Mutations in a nanobody modelled against a Bradyrhizobium response regulator

The starting design was a 115-residue nanobody (VHH) directed at a response regulator receiver protein from Bradyrhizobium macuxiense, possibly one domain of a longer chain. All structures and effects described here were computed, and none was measured in an experiment.

Target sequence: MLRGIKRLLRGHGFASELFETGAALLRHGDFQSAVCLILDVNLSDGSGIELRHRLADLGVNLPVIYITGNDNHTTRMAAVASGCIAYLTKPFTARSLIEPIERLLRTAL

Starting nanobody: QVQLQESGGGLVQPGGSLRLSCAASGSAISDYIVGWYRQPPGKQREWVATIFIRGGTNYADSVKGRFAISRDNAKNTVYLQMNDLKPEDTAVYYCNAVELWSSSWGQGTQVTVSS

A model of the two together, with the target as the first chain:
Amino acid sequence: MLRGIKRLLRGHGFASELFETGAALLRHGDFQSAVCLILDVNLSDGSGIELRHRLADLGVNLPVIYITGNDNHTTRMAAVASGCIAYLTKPFTARSLIEPIERLLRTAL
Amino acid sequence: QVQLQESGGGLVQPGGSLRLSCAASGSAISDYIVGWYRQPPGKQREWVATIFIRGGTNYADSVKGRFAISRDNAKNTVYLQMNDLKPEDTAVYYCNAVELWSSSWGQGTQVTVSS
Repeated sequence: MLRGIKRLLRGHGFASELFETGAALLRHGDFQSAVCLILDVNLSDGSGIELRHRLADLGVNLPVIYITGNDNHTTRMAAVASGCIAYLTKPFTARSLIEPIERLLRTAL
Repeated sequence: QVQLQESGGGLVQPGGSLRLSCAASGSAISDYIVGWYRQPPGKQREWVATIFIRGGTNYADSVKGRFAISRDNAKNTVYLQMNDLKPEDTAVYYCNAVELWSSSWGQGTQVTVSS
């Protein structure tokens, strides 16, 4: 899945850096050059929503797109409350990922 | 588990400078994201600055251009250089070392900027 998302983003002119775990993102992410975070809600080592909150506590306030294979009301409400530009359930279309990013870039200008 | 001790606080006049230290023991500080936070009198604690494991830094708008966070791995210490200090910078300053899902806090150091 990660390689598919990277290929999709590159096909639309976006560079990306991939991380398999929340720990890897925290340790090795380049948050100053990024324009957006794409977070799986259910990371192998924890919650993507909690990771979002931890990053905010460290001064990282990047726009977030959530991806989940396990959508439910509680998870959706927590994701929306955290402030995201999109919440995508798997499987999702290429357009559903790309359009929020394109919209973000138009409004940031 | 990493243990942190802040130092370098004190009384300073407006426009003055201080350098705070966050000395770590028990673990290498380079393994952590380190943040500086402050709690002004009668207010909630607020974020000031962060240094990431890759060495990148980020600052609250209120201190950007005046404060600089840095890390010295040989001394196992993170610093906060505070220049052009203002009365609103008066607070207890804390450092916090973050790993995956846990964090460690120091006990704090008082900075007072007299008006």

Residues are numbered sequentially along each chain, without an antibody numbering scheme. The nanobody sat across two helical stretches of the target and their neighbouring loops. In CDR1, Ile33 lay against target Leu26 and Leu58. CDR2 placed Phe52 on target Phe31 and Val60, while its Arg54 formed a salt bridge with target Glu17. CDR3 reached target Gly22, Ala23 and Asp45 and hydrogen-bonded through its backbone to target Arg54. Framework residues Tyr37 and Trp47 met target Asp57 to Gly59.

Every mutation was in the nanobody, and each mutant was built from and compared with the working design, meaning the best design up to that point.

The mutant p.Asn58Leu/p.Ser102Thr was predicted to strengthen binding and became the working design. In CDR2, Asn58 had hydrogen-bonded to the backbone of target Gly59, whereas leucine rested on target Gln32 and Val60, a plausible fit for a nonpolar side chain. Thr102 in CDR3 kept serine's backbone bond to target Arg54. Nanobody Trp47 and Val98 gained contacts, and Asp31 lost its backbone bond to target Arg27. Neither mutation could be credited alone.

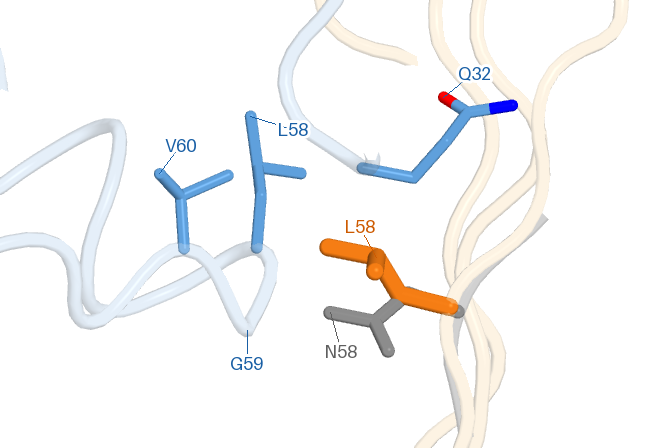
The p.Asn58Leu site with target Gln32, Leu58, Gly59 and Val60, showing the old side chain in gray, the new one in orange and target residues in blue. These views use one predicted model apiece and draw its polar contacts as dashes; the text goes by what most predictions agree on, which may be fewer bonds.

For p.Phe52Ile/p.Arg54Asn, the predicted effect was strongly negative. The smaller Ile52 still met target Phe31 but no longer reached Val60. Nanobody Asn54 only grazed target Gly29 and Asp30, giving up arginine's salt bridge to Glu17 and its contacts with His28. Both side chains were probably too short to replace their predecessors.

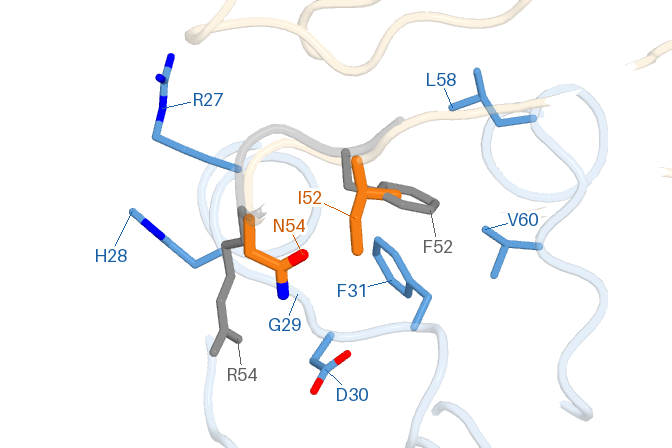
The p.Phe52Ile/p.Arg54Asn sites with target Arg27 to Phe31, Leu58 and Val60.

The pair p.Phe52Asn/p.Gly56Asn was predicted to weaken binding greatly. Asn52 hydrogen-bonded to the backbone of target Gly29 but abandoned Phe31 and Val60, and position 56 remained peripheral. One polar bond seemed a poor exchange for an aromatic ring covering hydrophobic residues.

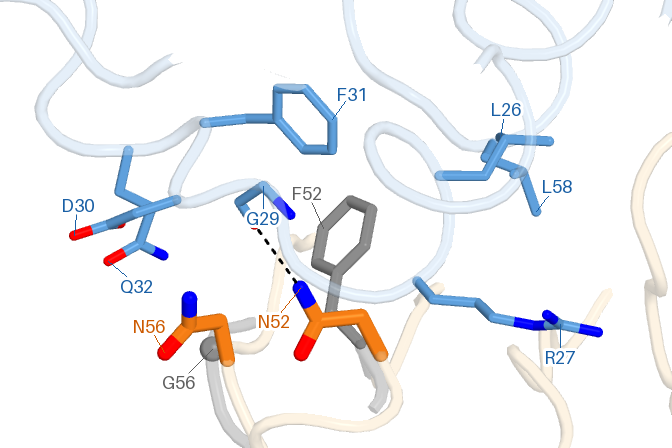
The p.Phe52Asn/p.Gly56Asn sites with nearby target residues, including Gly29, Asp30, Phe31 and Gln32.

In CDR3, p.Glu99Asp/p.Leu100Met had a positive predicted effect, and both mutations were carried forward. Leu100 had by then been touching target Ala23 and bonding through its backbone to target Arg54. Methionine spread across target Gly22, Ala23, Leu26, Asp45, Gly46 and Leu51, suggesting that a long, flexible side chain suited this groove. Asp99 made a backbone bond to target Arg54, where glutamate had held no stable contact. Nanobody Trp101 gained target Ala23 but lost Leu51 and its bond to Arg54.

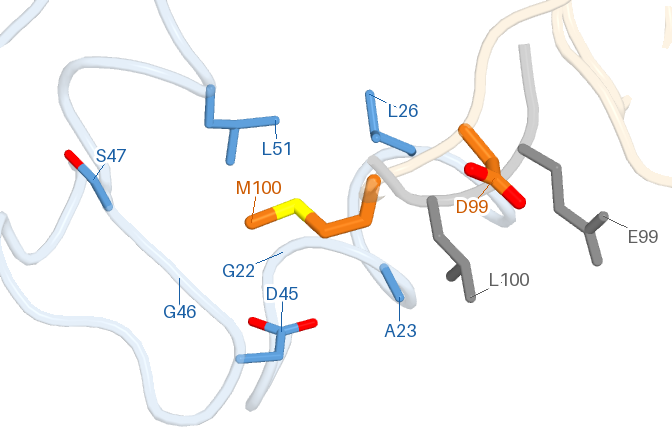
The p.Glu99Asp/p.Leu100Met sites with target Gly22, Ala23, Leu26, Asp45 to Ser47 and Leu51.

With p.Asp31Glu/p.Phe52Tyr/p.Asp99Pro, predicted binding weakened sharply, and the complex could not be modelled reliably. The mutations altered a salt bridge now linking Asp31 to target Arg27, added a hydroxyl near target Phe31 and Val60, and removed the backbone NH at position 99. Any of these could have been responsible.

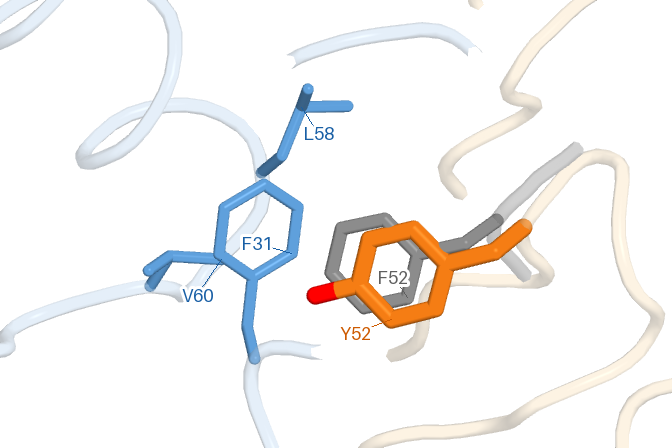
The p.Phe52Tyr site with target Phe31, Leu58 and Val60.

The predicted effect of p.Gly35Trp/p.Trp101Lys was strongly negative, with no dependable binding mode. Gly35 had sat just within reach of target Leu58, where a bulky indole may not have fitted. Trp101 had lain against target Ala23 and Asp45. This mutant could not distinguish crowding at one site from lost packing at the other.

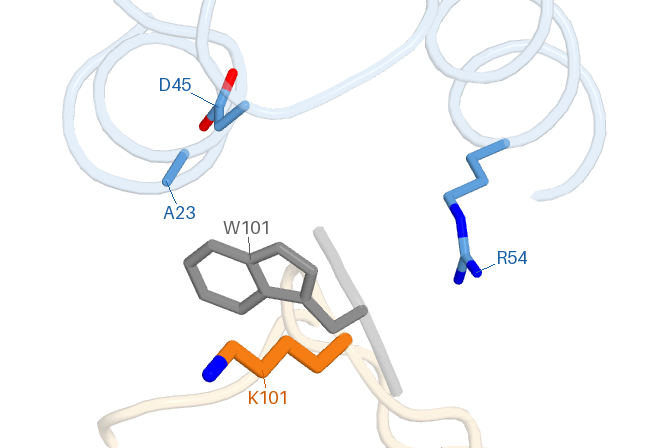
The p.Trp101Lys site with target Ala23, Asp45 and Arg54, with the mutant laid onto the working design's pose.

The mutant p.Gly35Glu/p.Thr50Glu was predicted to bind far more weakly, and its placement was uncertain. Thr50 in CDR2 had both packed against target Leu58 and hydrogen-bonded to its backbone. Two carboxylates beside this leucine, close to target Asp57, would probably be costly to bury.

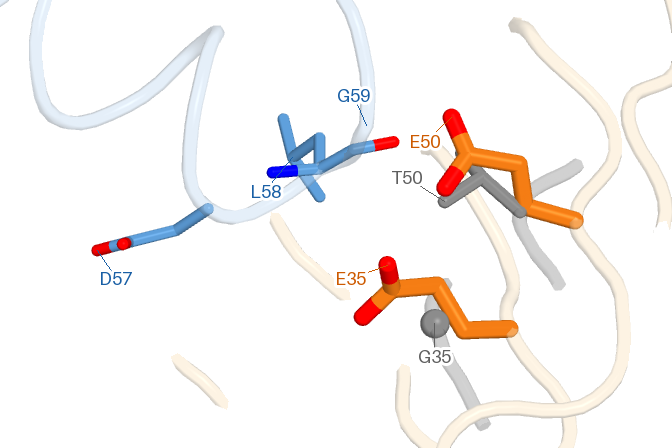
The p.Gly35Glu/p.Thr50Glu sites with target Asp57, Leu58 and Gly59.

The combination p.Ser30His/p.Ile33Leu/p.Gly56Thr was predicted to strengthen binding and replaced the working design. Leu33 covered target Leu26 and Leu58 as isoleucine had, while His30 and Thr56 only brushed target Arg27 and Gln32, like their predecessors. Nanobody Arg54 exchanged packing on target His28 for packing on Asp30 and a bond to the Gly29 backbone, and nanobody Leu58 left target Val60. The contacts at the mutated sites did not explain the gain.

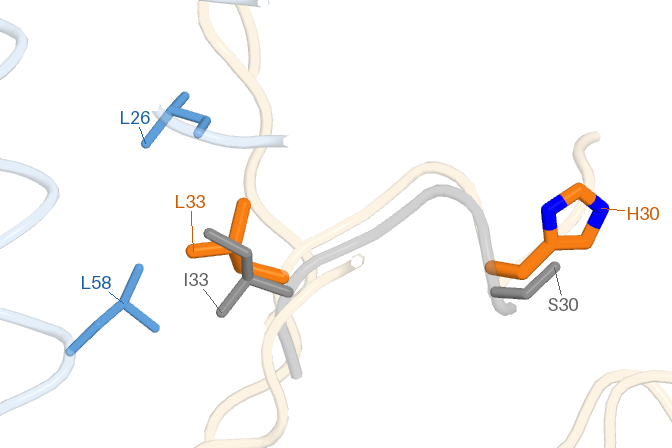
The p.Ser30His/p.Ile33Leu sites with target Leu26 and Leu58.

For p.Ile53Tyr/p.Thr56Leu in CDR2, the predicted effect was large and negative. Tyr53 added target Leu26 to isoleucine's contact with Arg27, and Leu56 settled on target Phe31 and Gln32. Although Met100 also gained a backbone bond, nanobody Arg54 lost target Gly29 and Asp30, and Tyr37 stopped packing on target Asp57. The larger side chains may have won local contacts by displacing their neighbours.

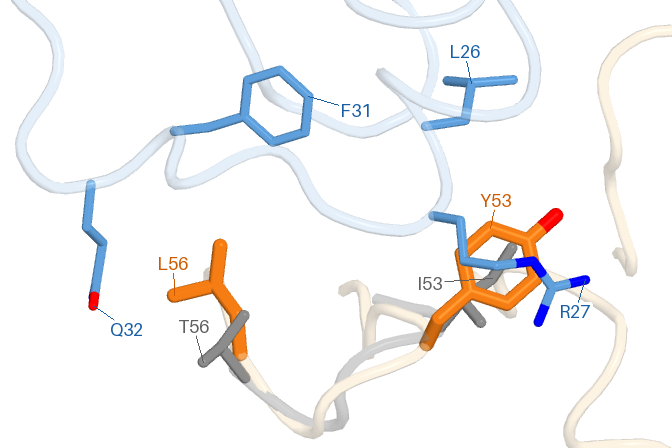
The p.Ile53Tyr/p.Thr56Leu sites with target Leu26, Arg27, Phe31 and Gln32.

The mutant p.Thr50Leu/p.Thr102Asp/p.Ser103Ala was predicted to weaken binding severely and yielded no trustworthy complex. Leucine lacked the hydroxyl with which Thr50 could bond to the target Leu58 backbone. Thr102 had bonded to target Arg54, which Ser103 had scarcely reached. Placing an acid near that arginine did not rescue the combination.

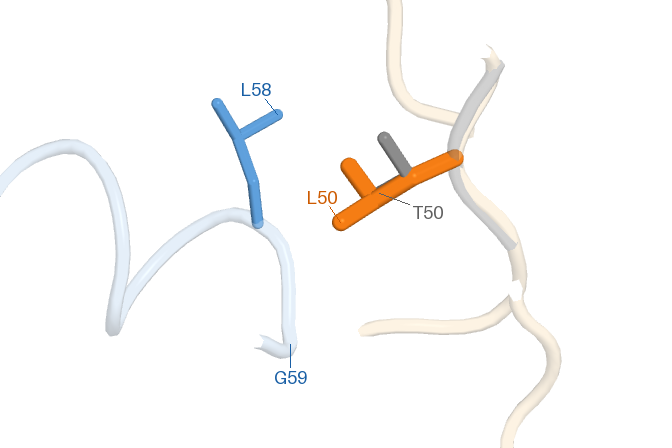
The p.Thr50Leu site with target Leu58 and Gly59, with the mutant laid onto the working design's pose.

The predicted effect of p.Asp31Trp/p.Arg54Ser was negative. Trp31 lay against target Arg27 in place of aspartate's salt bridge. Nanobody Ser54 made no lasting contact, whereas arginine had bonded to the backbones of target His28 and Gly29 and rested on Asp30. The loss of these polar links was the likely cause.

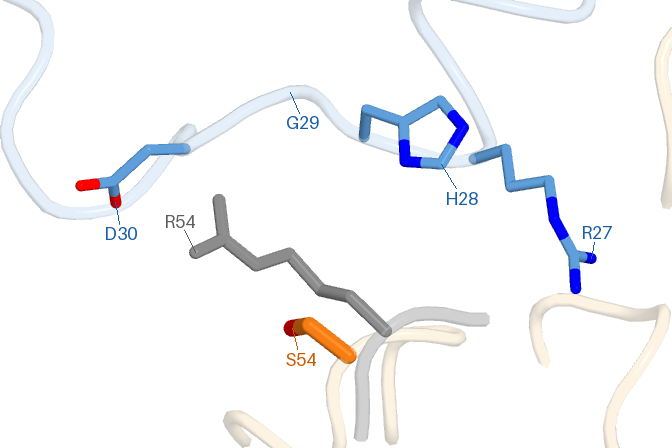
The p.Arg54Ser site with target Arg27, His28, Gly29 and Asp30.

Predicted binding fell steeply with p.Asp31Gly/p.Thr50Arg, and the nanobody's position was left unresolved. Glycine removed the charge that had paired with target Arg27. Arginine put a long, charged side chain where the compact Thr50 had fitted against target Leu58, possibly crowding it.

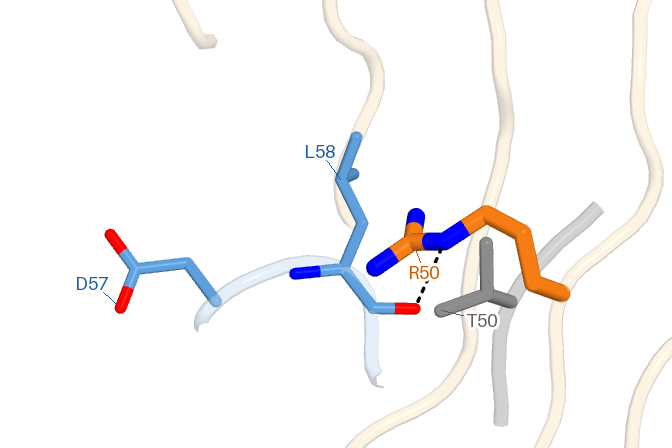
The p.Thr50Arg site with target Asp57 and Leu58.

The predicted effect of p.Thr57His/p.Trp101Lys was neutral, so the working design was retained. His57 preserved the backbone bond to target Gln32, an interaction that needs no particular side chain, and Thr56 gained a bond to the same residue. Lys101 only skimmed target Asp45 and Arg54, losing tryptophan's bonds to them and its packing on Ala23. Unless the CDR2 changes compensated, the indole was dispensable, which pointed toward p.Gly35Trp as the problem in the earlier mutant containing Lys101.

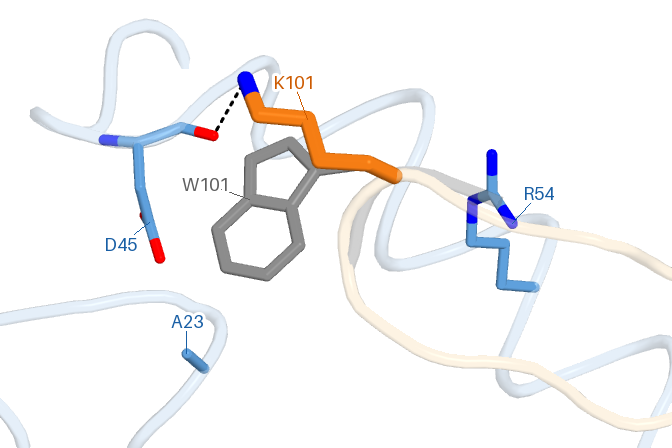
The p.Trp101Lys site with target Ala23, Asp45 and Arg54.

In CDR3, p.Asp99Gly/p.Thr102Val was predicted to weaken binding substantially. Val102, similar in shape to threonine but lacking its hydroxyl, lost the backbone bond to target Arg54. Gly99, replacing a now marginal aspartate, bonded to that arginine instead, as did Met100. Nanobody Arg54 lost target Gly29, and Trp101 moved from target Ala23 toward Asp45. These exchanges did not clearly account for so large an effect, although glycine may have loosened the loop.

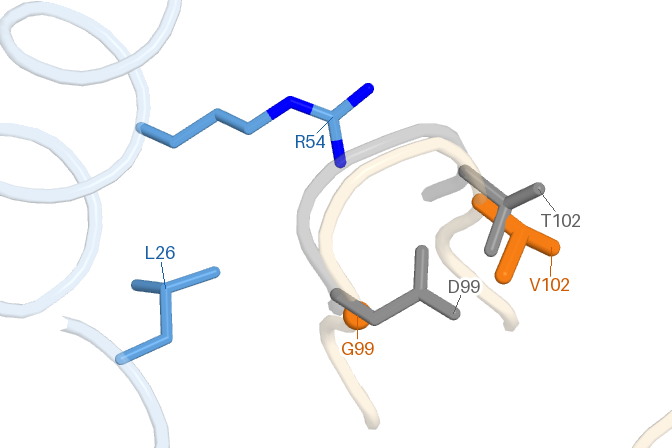
The p.Asp99Gly/p.Thr102Val sites with target Leu26 and Arg54.

The mutant p.Leu58Asn/p.Met100Leu/p.Thr102Ser had a strongly negative predicted effect and no reliable orientation on the target. It replaced the side chains that had packed on target Gly59 and filled the groove between target Leu26 and Leu51. All three incoming residues had been present in the starting design, suggesting that their value depended on the surrounding sequence.

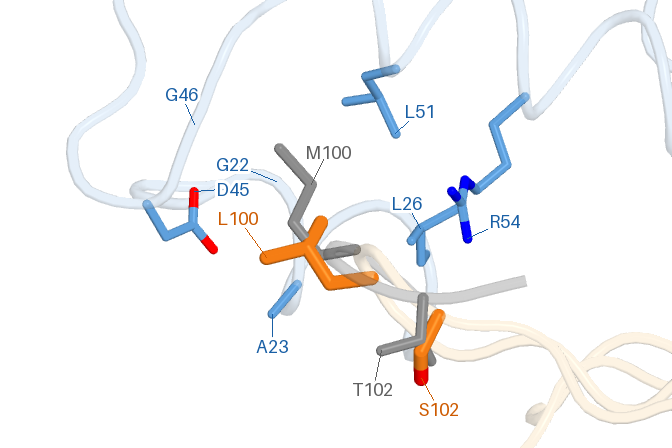
The p.Met100Leu/p.Thr102Ser sites with target Gly22, Ala23, Leu26, Asp45, Gly46, Leu51 and Arg54.

The pair p.Met100Leu/p.Thr102Ser was predicted to weaken binding greatly, although a complex could be modelled. Leu100 gained a backbone bond to target Arg54 but missed Gly46 and Leu51, and Ser102 kept threonine's bond. Elsewhere, contacts with target Gly29, Asp57 and Gly59 were lost as others formed with Asp45 and Val60. Methionine's reach was a plausible but unisolated explanation. Comparison with the preceding mutant suggested that nanobody Leu58 helped to hold the pose.

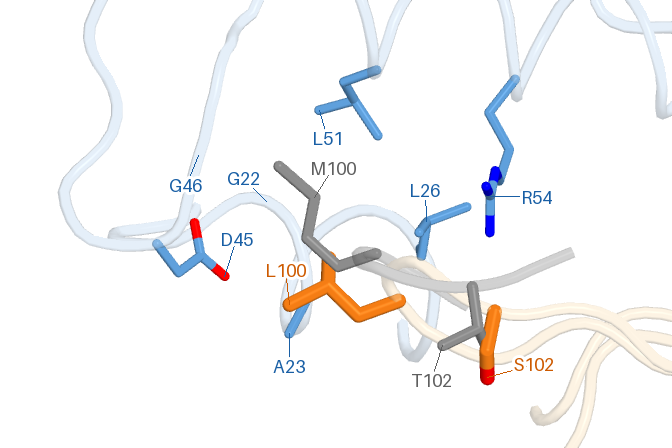
The p.Met100Leu/p.Thr102Ser pair beside target Gly22, Ala23, Leu26, Asp45, Gly46, Leu51 and Arg54.

For p.Gly35Asn/p.Thr50Asn/p.Arg54Tyr, the predicted effect was strongly negative, and no convincing complex emerged. The asparagines brought polar amides next to target Leu58, while tyrosine lacked the flexible, charged arm that had engaged target His28 to Asp30. Their separate contributions were unknown.

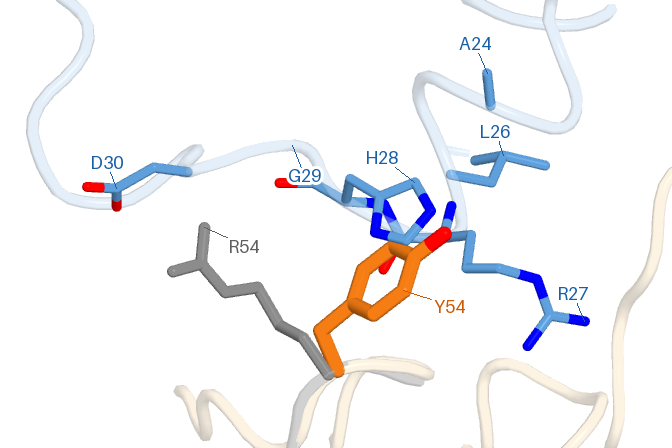
The p.Arg54Tyr site with target Ala24 and Leu26 to Asp30, with the mutant laid onto the working design's pose.

The mutant p.Leu33Ile/p.Phe52His was predicted to bind much more weakly and could not be placed with confidence. Ile33 had covered target Leu26 and Leu58 in earlier designs, making His52 the likelier cause. Its smaller, more polar ring was probably a poor partner for target Phe31 and Val60.

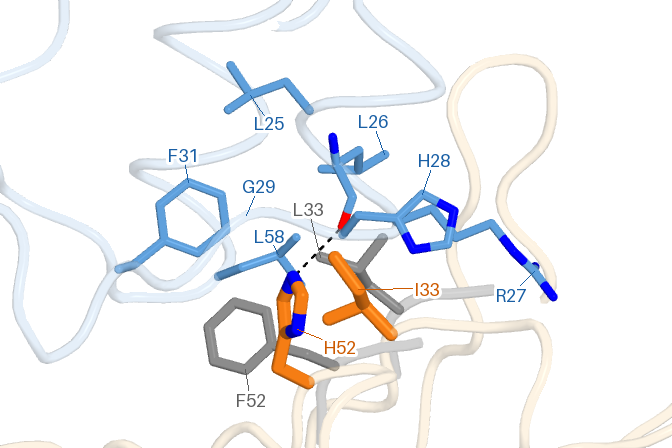
The p.Leu33Ile/p.Phe52His sites with nearby target residues, including Leu26, Phe31 and Leu58.

With p.Gly35Lys/p.Thr50Asn/p.Val98Ala, the predicted effect was large and negative, and the binding mode was undefined. Val98 in CDR3 had packed against target Arg54 and Leu58, and alanine offered less surface. Lys35 and Asn50 added charge and polarity beside that same leucine, so all three mutations may have disturbed one hydrophobic contact.

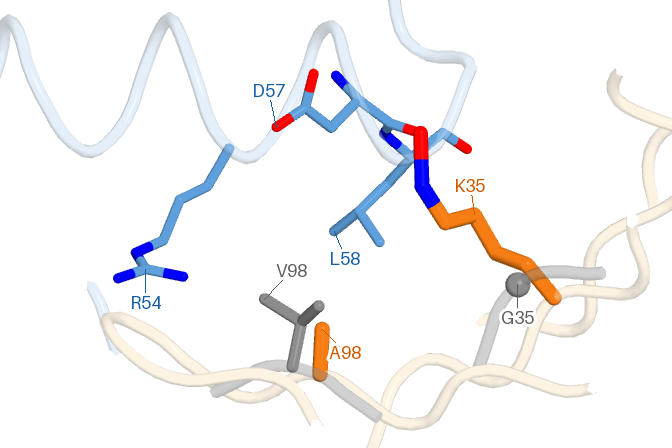
The p.Gly35Lys/p.Val98Ala sites with target Arg54, Asp57 and Leu58.

The best design overall carried p.Ser30His/p.Ile33Leu/p.Gly56Thr/p.Asn58Leu/p.Glu99Asp/p.Leu100Met/p.Ser102Thr. It was predicted to bind far more strongly than the starting design, and its interface was modelled with confidence.

Final nanobody: QVQLQESGGGLVQPGGSLRLSCAASGSAIHDYLVGWYRQPPGKQREWVATIFIRGTTLYADSVKGRFAISRDNAKNTVYLQMNDLKPEDTAVYYCNAVDMWTSSWGQGTQVTVSS

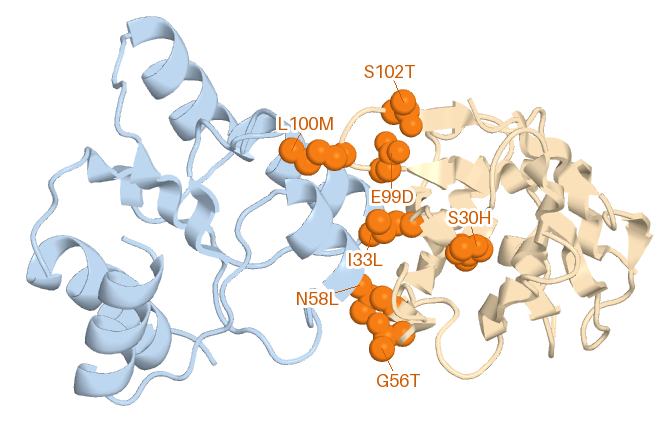
The whole final complex, with the target in pale blue, the nanobody in pale orange and side chains that differ from the start as orange spheres.

Overall, the predictions favored a close, largely nonpolar fit around target Leu58, supplied by nanobody Leu33, Trp47, Val98 and the small hydroxyl-bearing Thr50, with room left by Gly35. They also favored phenylalanine at nanobody position 52 over target Phe31 and Val60, leucine at 58 beside target Gly59, and flexible methionine at 100 reaching from target Ala23 to Leu51. The preferred polar partners were nanobody Asp31 for target Arg27, nanobody Arg54 for the target His28 and Gly29 backbones, Tyr37 for the target Asp57 backbone, and the CDR3 backbone around Thr102 for target Arg54. Nanobody positions 57 and 101 appeared more tolerant.

The predictions disfavored larger or charged residues at nanobody positions 35 and 50, smaller or more polar ones at 52, replacement of arginine at 54, and added bulk at 53 and 56 together. Because every mutant combined mutations, these preferences were inferred from recurring patterns and remained untested at individual positions.